Student: The target is a DUF6268 domain-containing protein from Marinifilum breve.

Target sequence: MFSFMWKYKEKWSFNLGFPRFQIKYKVGKNTEIGTNLTMVGDNYTLSKTLYNEEKKMDNVRIMNMGGGLQLNQKLYKMINLKLSSGFTFNRRFDFLDDKDRIMKFDLDNDWFMKLGVSIGL

Starting minibinder: SKPYLMIFEDGEAEIIELKNREEDIEEVIKEALKSPEYEIQFPPKTNEVIIRFDGKTYFFFEN

Here is the predicted structure of the unmutated complex.
Amino acid sequence: MFSFMWKYKEKWSFNLGFPRFQIKYKVGKNTEIGTNLTMVGDNYTLSKTLYNEEKKMDNVRIMNMGGGLQLNQKLYKMINLKLSSGFTFNRRFDFLDDKDRIMKFDLDNDWFMKLGVSIGL
Amino acid sequence: SKPYLMIFEDGEAEIIELKNREEDIEEVIKEALKSPEYEIQFPPKTNEVIIRFDGKTYFFFEN
Repeated sequence: MFSFMWKYKEKWSFNLGFPRFQIKYKVGKNTEIGTNLTMVGDNYTLSKTLYNEEKKMDNVRIMNMGGGLQLNQKLYKMINLKLSSGFTFNRRFDFLDDKDRIMKFDLDNDWFMKLGVSIGL
Repeated sequence: SKPYLMIFEDGEAEIIELKNREEDIEEVIKEALKSPEYEIQFPPKTNEVIIRFDGKTYFFFEN
């Protein structure tokens, strides 16, 4: 894992790395567009141990890859909207006994829309 | 297909089989709207809804 942040002519912003690659462009003072690629491989402890045919599963790993376009729009001084759409793939839940995969639940490839809102001071 | 909710918080996950998916989604969205920062994601072909706020992720899916 590494990343390199670089800005060019005050408008371009690059985050060149793994697991996240991102390019952004300031269209205006309050408006930024961009594209990105990401990989997710997060692991979580199950609050309740599950069983598949007598084999225990005590944690879950989320696998997902995605990429798309994004729009960041500042409205007034305090409201930020983040709109994005893209494609997500290689999506699954892995249910594990420690590090051993016991069960895999695949999620189909899909496009997506995402809305983010933040109200900052 | 059966509706599920997986909740992720603080390195832990909980999975719940739902009785009324639409009612539970509405309730989670209402809670998200109280936060100063939230995110909602829709992958429509898979009939999923993913809601993030206050360090929690609510992942609605069907199996």

Tutor: All structures and changes in binding here are predicted, not measured.

Student: What happens on changing the binder's threonine 46 to histidine and glutamate 62 to isoleucine?

Tutor: The mutant ranks about the same, so the start remains the running best. Loop residue Thr46 rests against the target's Asp108 and Asp110 and hydrogen-bonds to the latter, whereas histidine only grazes them. Binder position 62 hardly reaches the target's Phe105 either way.

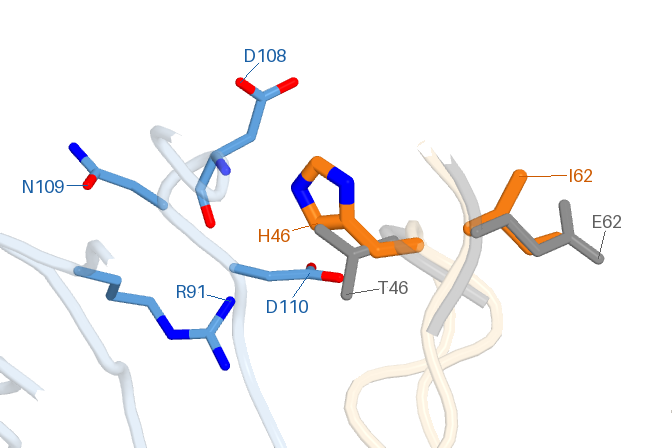
Threonine 46 to histidine and glutamate 62 to isoleucine, with old side chains gray, new ones orange, and target residues, including Asp108 and Asp110, blue. Dashes in these pictures mark polar contacts in a single prediction; a bond that most other predictions lack is treated as absent in the text.

Student: And phenylalanine 8 to glycine with proline 43 to aspartate?

Tutor: That ranks far worse, with no reliable placement of the binder. Glycine removes the ring that lies against the target's Tyr44 and Ile62, while aspartate would bring a negative charge near the target's Asp110. Either could be responsible.

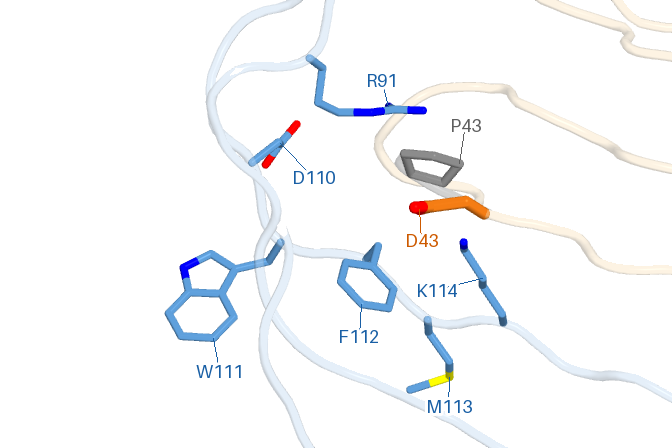
Proline 43 to aspartate, with target Arg91, Asp110 and Phe112.

Student: What about glutamate 39 to leucine and phenylalanine 59 to leucine?

Tutor: The mutant is predicted to bind more weakly. Leu39 still touches the target's Lys114 but cannot form glutamate's salt bridge, and Leu59 meets the target's Phe93 without an aromatic ring. Their effects can't be separated.

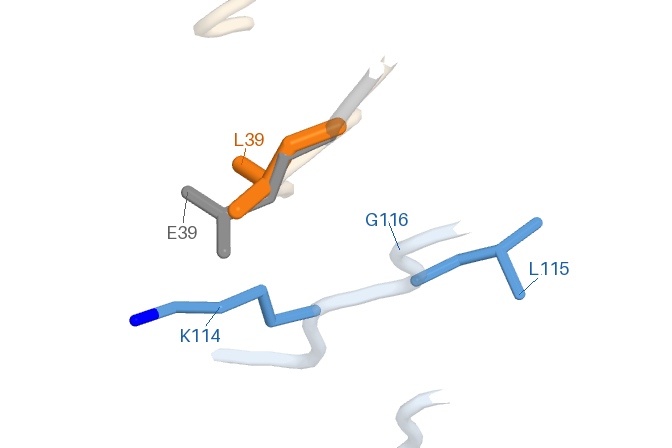
Glutamate 39 to leucine, with target Lys114 and Gly116.

Student: How about alanine 13 to proline and lysine 45 to aspartate?

Tutor: The pair is computed to be strongly unfavorable, and no dependable complex emerges. Ala13, in the binder's second strand, makes backbone hydrogen bonds with the target's Thr45 and Ser47, and proline has no amide hydrogen to donate. The binder's new Asp45 might also repel the target's Asp110.

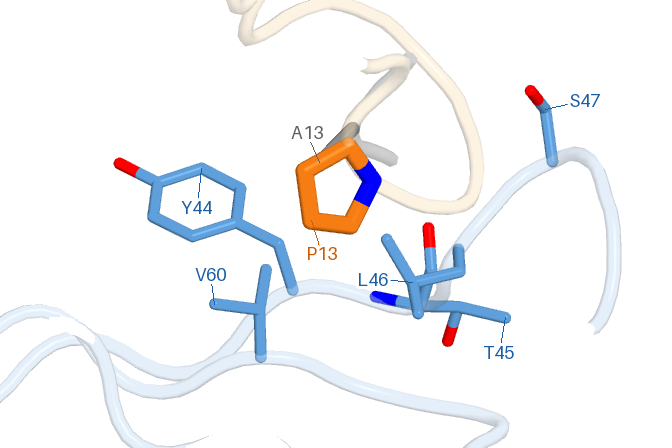
Alanine 13 to proline, laid onto the earlier pose, with target Tyr44, Thr45 and Ser47.

Student: What does phenylalanine 59 to tyrosine do?

Tutor: It ranks better and becomes the running best. On the binder's fifth strand, the ring still lies against the target's Phe93, and tyrosine adds a hydrogen bond to the target's Arg91. Its hydroxyl probably suits this spot, where an aromatic surface adjoins a charged group. The binder's Ile15 also gains contact with the target's Leu46.

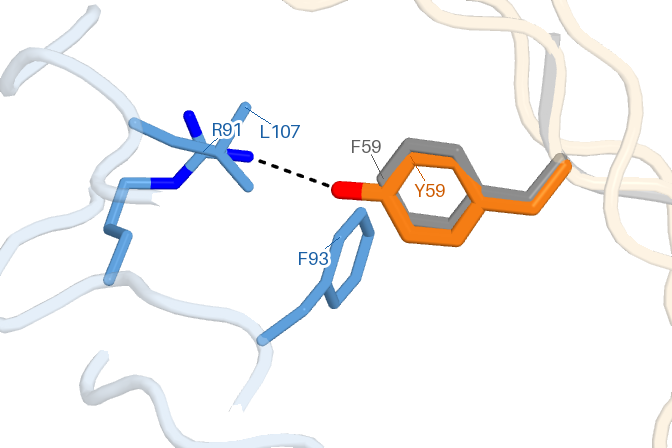
Phenylalanine 59 to tyrosine, with target Arg91 and Phe93.

Student: And phenylalanine 8 to methionine with phenylalanine 42 to tyrosine?

Tutor: Predicted binding is tighter, and both changes are carried forward. Flexible Met8 keeps the hydrophobic contacts with the target's Tyr44 and Ile62, and Tyr42 keeps the backbone pairing with the target's Met113. The binder's Pro43 now meets the target's Phe112, but the contacts don't reveal which change helps.

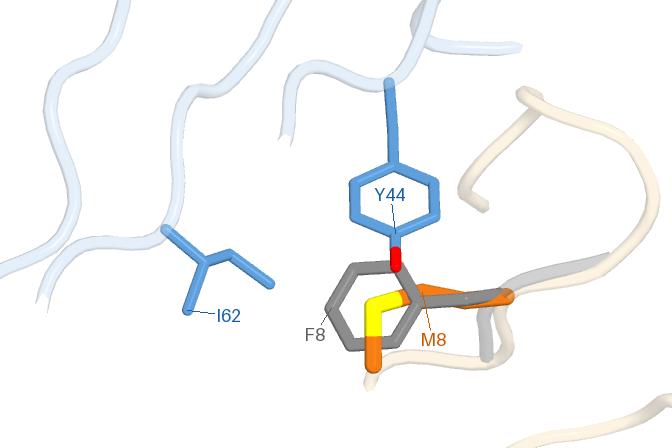
Phenylalanine 8 to methionine, with target Tyr44 and Ile62.

Student: What about glutamine 41 to glutamate and tyrosine 42 back to phenylalanine?

Tutor: The ranking hardly moves, so neither is kept. Glu41 stays against the target's Lys114 but leaves its Phe112, and the binder's Glu39 loses its salt bridge. The backbone bond at position 42 survives with either ring.

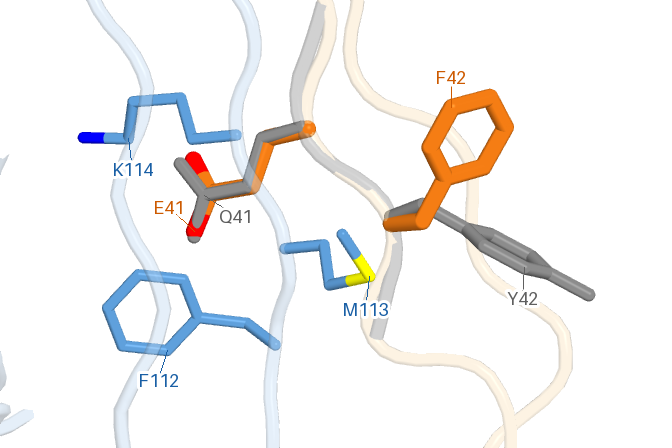
Glutamine 41 to glutamate and tyrosine 42 to phenylalanine, with target Phe112, Met113 and Lys114.

Student: Proline 36 to serine and glutamate 37 to lysine?

Tutor: They are computed to be roughly neutral, and the running best stands. Ser36 retains the backbone bond to the target's Ile119, and Lys37 sits against the target's Ser118 despite the reversed charge. The binder's Glu39 again loses its salt bridge.

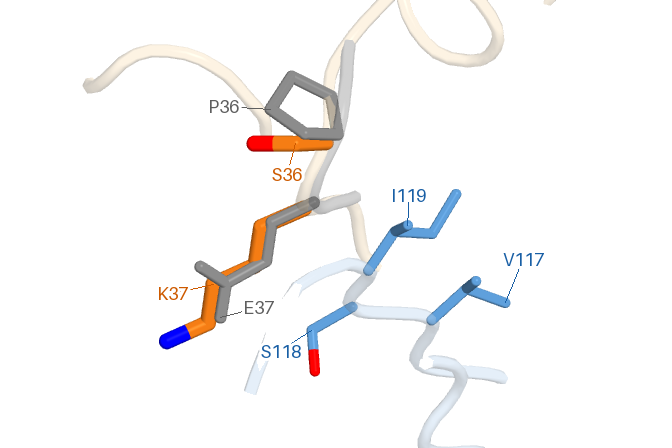
Proline 36 to serine and glutamate 37 to lysine, with target Ser118 and Ile119.

Student: How do isoleucine 40 to proline and proline 44 to glutamate fare?

Tutor: They rank far worse, leaving the binder's position uncertain. Ile40, in the third strand, pairs its backbone with the target's Leu115, which proline would plausibly disrupt. Glutamate also replaces a loop proline near the target's Trp111, so the cause isn't isolated.

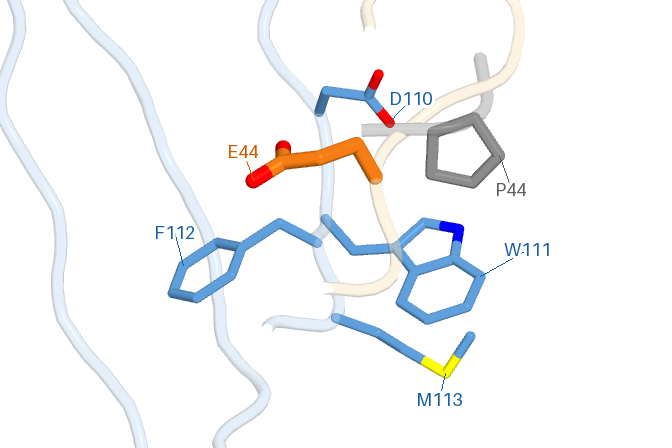
Proline 44 to glutamate, laid onto the earlier pose, with target Asp110 and Trp111.

Student: And tyrosine 38 to isoleucine with lysine 45 to arginine?

Tutor: Predicted binding is about unchanged, and neither is adopted. Ile38 keeps the backbone bond to the target's Val117 but loses tyrosine's packing there. Arg45 still holds the target's Asp110, trading contact with its Trp111 for a hydrogen bond to the backbone of its Asn109.

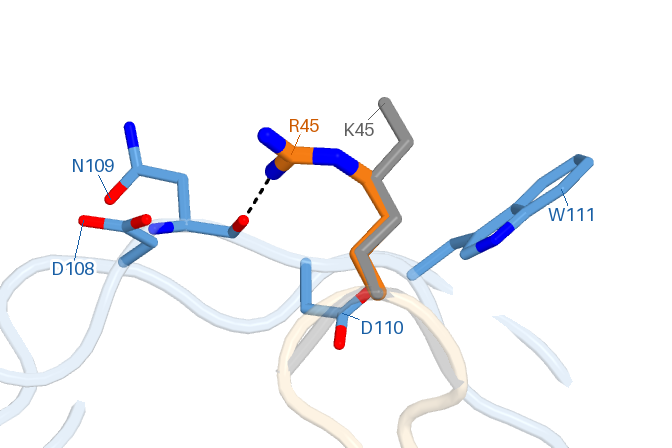
Lysine 45 to arginine, with target Asn109, Asp110 and Trp111.

Student: What does alanine 13 to proline do alone?

Tutor: It ranks far worse than the running best. Pro13 still contacts the target's Tyr44 and Ser47, but both it and the binder's Gly11 lose their backbone bonds to the target's Thr45. Proline thus appears to undo part of the strand pairing, with no change needed at binder position 45.

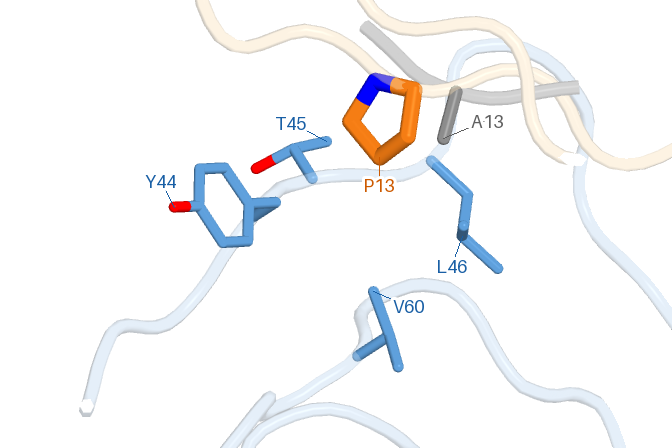
Alanine 13 to proline, with target Tyr44 and Thr45.

Student: What about proline 43 to phenylalanine and phenylalanine 61 to tyrosine?

Tutor: The pair is computed to be favorable, giving a new running best. Phe43 keeps proline's contacts with the target's Asp110 and Phe112 and also reaches its Arg91. Tyr61 lies against the target's Phe93 and Phe105, as phenylalanine does. The extra reach at 43 may help, though neither change is tested alone. The gain comes despite the binder's Glu39 losing its salt bridge.

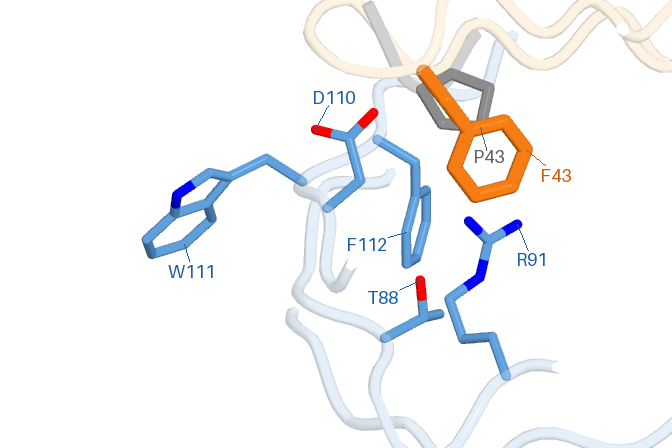
Proline 43 to phenylalanine, with target Arg91, Asp110 and Phe112.

Student: Isoleucine 40 to phenylalanine and glutamine 41 to alanine?

Tutor: This mutant ranks about level and isn't kept. Phe40 preserves the backbone bond to the target's Leu115, while the short Ala41 touches the target's Lys114 but no longer its Phe112. The binder's Phe43 exchanges the target's Arg91 for its Thr88.

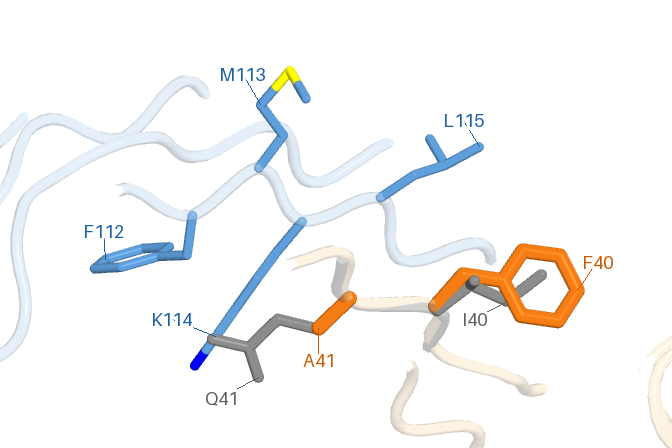
Isoleucine 40 to phenylalanine and glutamine 41 to alanine, with target Phe112, Lys114 and Leu115.

Student: How about proline 44 to arginine and asparagine 63 to tyrosine?

Tutor: Little difference is predicted, so the running best stays. Arg44 forms a backbone bond with the target's Trp111, which proline only brushes, and Tyr63 keeps contact with the target's Phe105. The binder's Lys45 gives up packing against the target's Asp110 for a salt bridge with its Asp108. New bonds don't always bring a net gain.

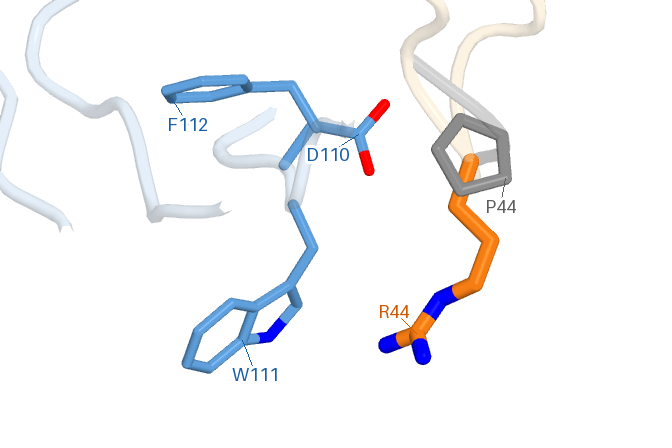
Proline 44 to arginine, with target Asp110 and Trp111.

Student: And phenylalanine 43 to methionine?

Tutor: It ranks about the same, so Phe43 remains. Methionine covers the target's Asp110 and Phe112 but misses its Arg91, and the binder's Glu39 regains its salt bridge. An aromatic ring seems optional here.

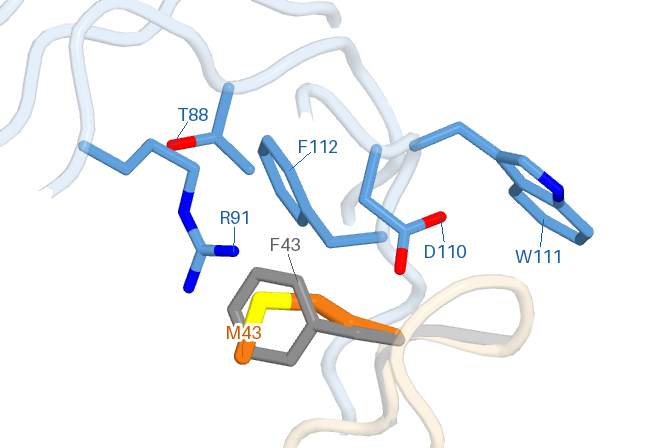
Phenylalanine 43 to methionine, with target Arg91, Asp110 and Phe112.

Student: What does isoleucine 15 to valine do?

Tutor: The change is computed to be about neutral and isn't retained. Ile15, on the second strand, touches the target's Leu46 and Phe95, whereas valine meets its Leu50. One hydrophobic contact may be standing in for another.

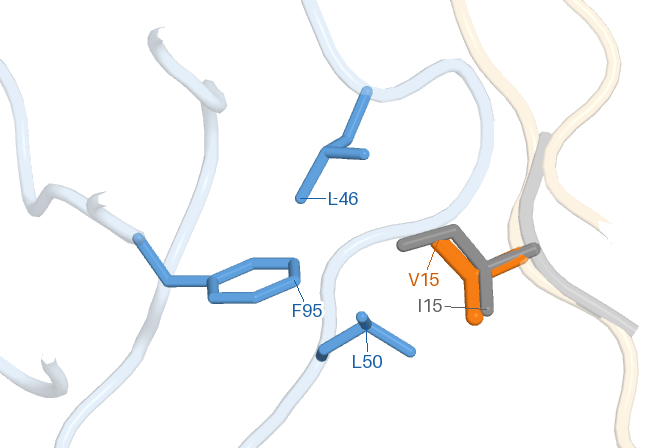
Isoleucine 15 to valine, with target Leu46, Leu50 and Phe95.

Student: Proline 36 to asparagine?

Tutor: It ranks alongside the running best without replacing it. This loop position bonds to the target's Ile119 through its backbone, which probably explains why proline, serine and asparagine all serve.

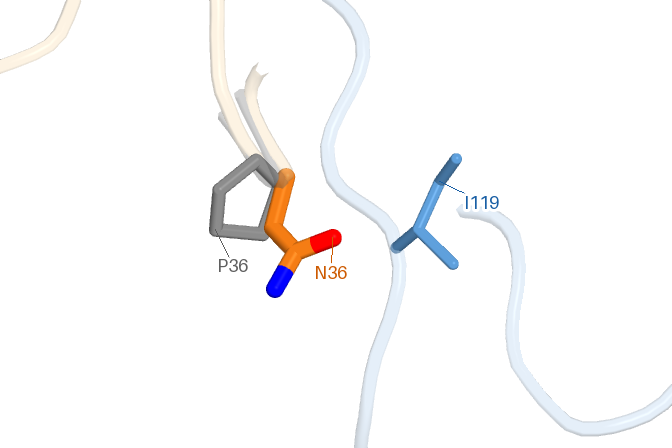
Proline 36 to asparagine, with target Ile119.

Student: What about methionine 6 to tyrosine and alanine 13 to glutamate?

Tutor: The mutant is predicted to bind far more weakly, and the binder shifts. Position 6 leaves the target's Val60 and Phe93 for its Ser3 and Met5. Glu13 hydrogen-bonds to the target's Thr45, but the backbone pairing there is gone, as is the packing of the binder's Met8. Either larger side chain may fit poorly in the original site.

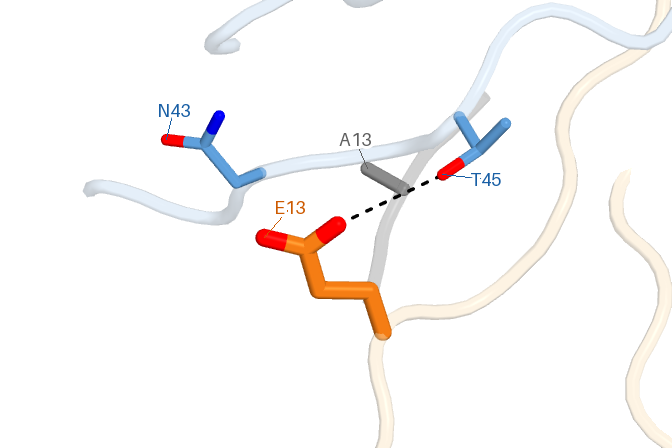
Alanine 13 to glutamate, with the old binder laid onto the new pose beside target Asn43 and Thr45.

Student: And glutamate 37 to aspartate with tyrosine 38 to phenylalanine?

Tutor: The ranking is essentially unchanged, and neither is kept. Asp37 still touches the target's Ser118, and Phe38 retains both packing and backbone bonding with the target's Val117, suggesting the hydroxyl adds little.

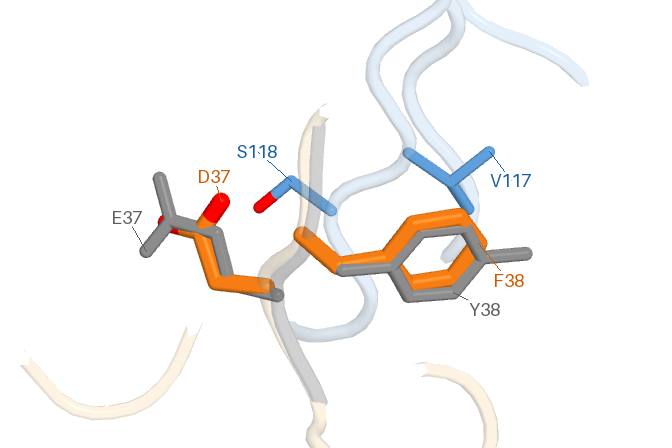
Glutamate 37 to aspartate and tyrosine 38 to phenylalanine, with target Val117 and Ser118.

Student: Which design is best overall?

Tutor: The one carrying Met8, Tyr42, Phe43, Tyr59 and Tyr61. It ranks far better than the start, and its interface is predicted with confidence.

Final sequence: SKPYLMIMEDGEAEIIELKNREEDIEEVIKEALKSPEYEIQYFPKTNEVIIRFDGKTYYFYEN

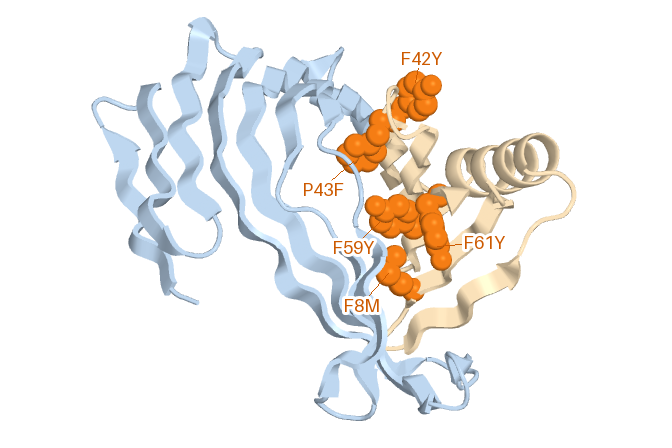
The final complex, with the target pale blue, the binder pale orange, and side chains that differ from the start as orange spheres.

Student: So what does this target want from a binder?

Tutor: The predictions favor two stretches of backbone pairing: binder positions 11 and 13 with the target's Thr45 and Ser47, and binder positions 36 to 42 with the target's Ile119 back to Met113. The longer stretch tolerates varied side chains, and its salt bridge from Glu39 appears dispensable.

They also favor hydrophobic side chains at binder positions 6, 8 and 15, phenylalanine or methionine at 43, and aromatic rings at 59 and 61 against the target's Phe93. Tyrosine at 59, reaching the target's Arg91, is the only gain traced to a single change.

They argue for keeping alanine at binder position 13 and clearly against proline there. On the weaker evidence of paired changes, they also discourage tyrosine at 6, glycine at 8, proline at 40, leucine at 39 or 59, and acidic residues at 13 or at 43 to 45, the stretch facing the target's Asp110.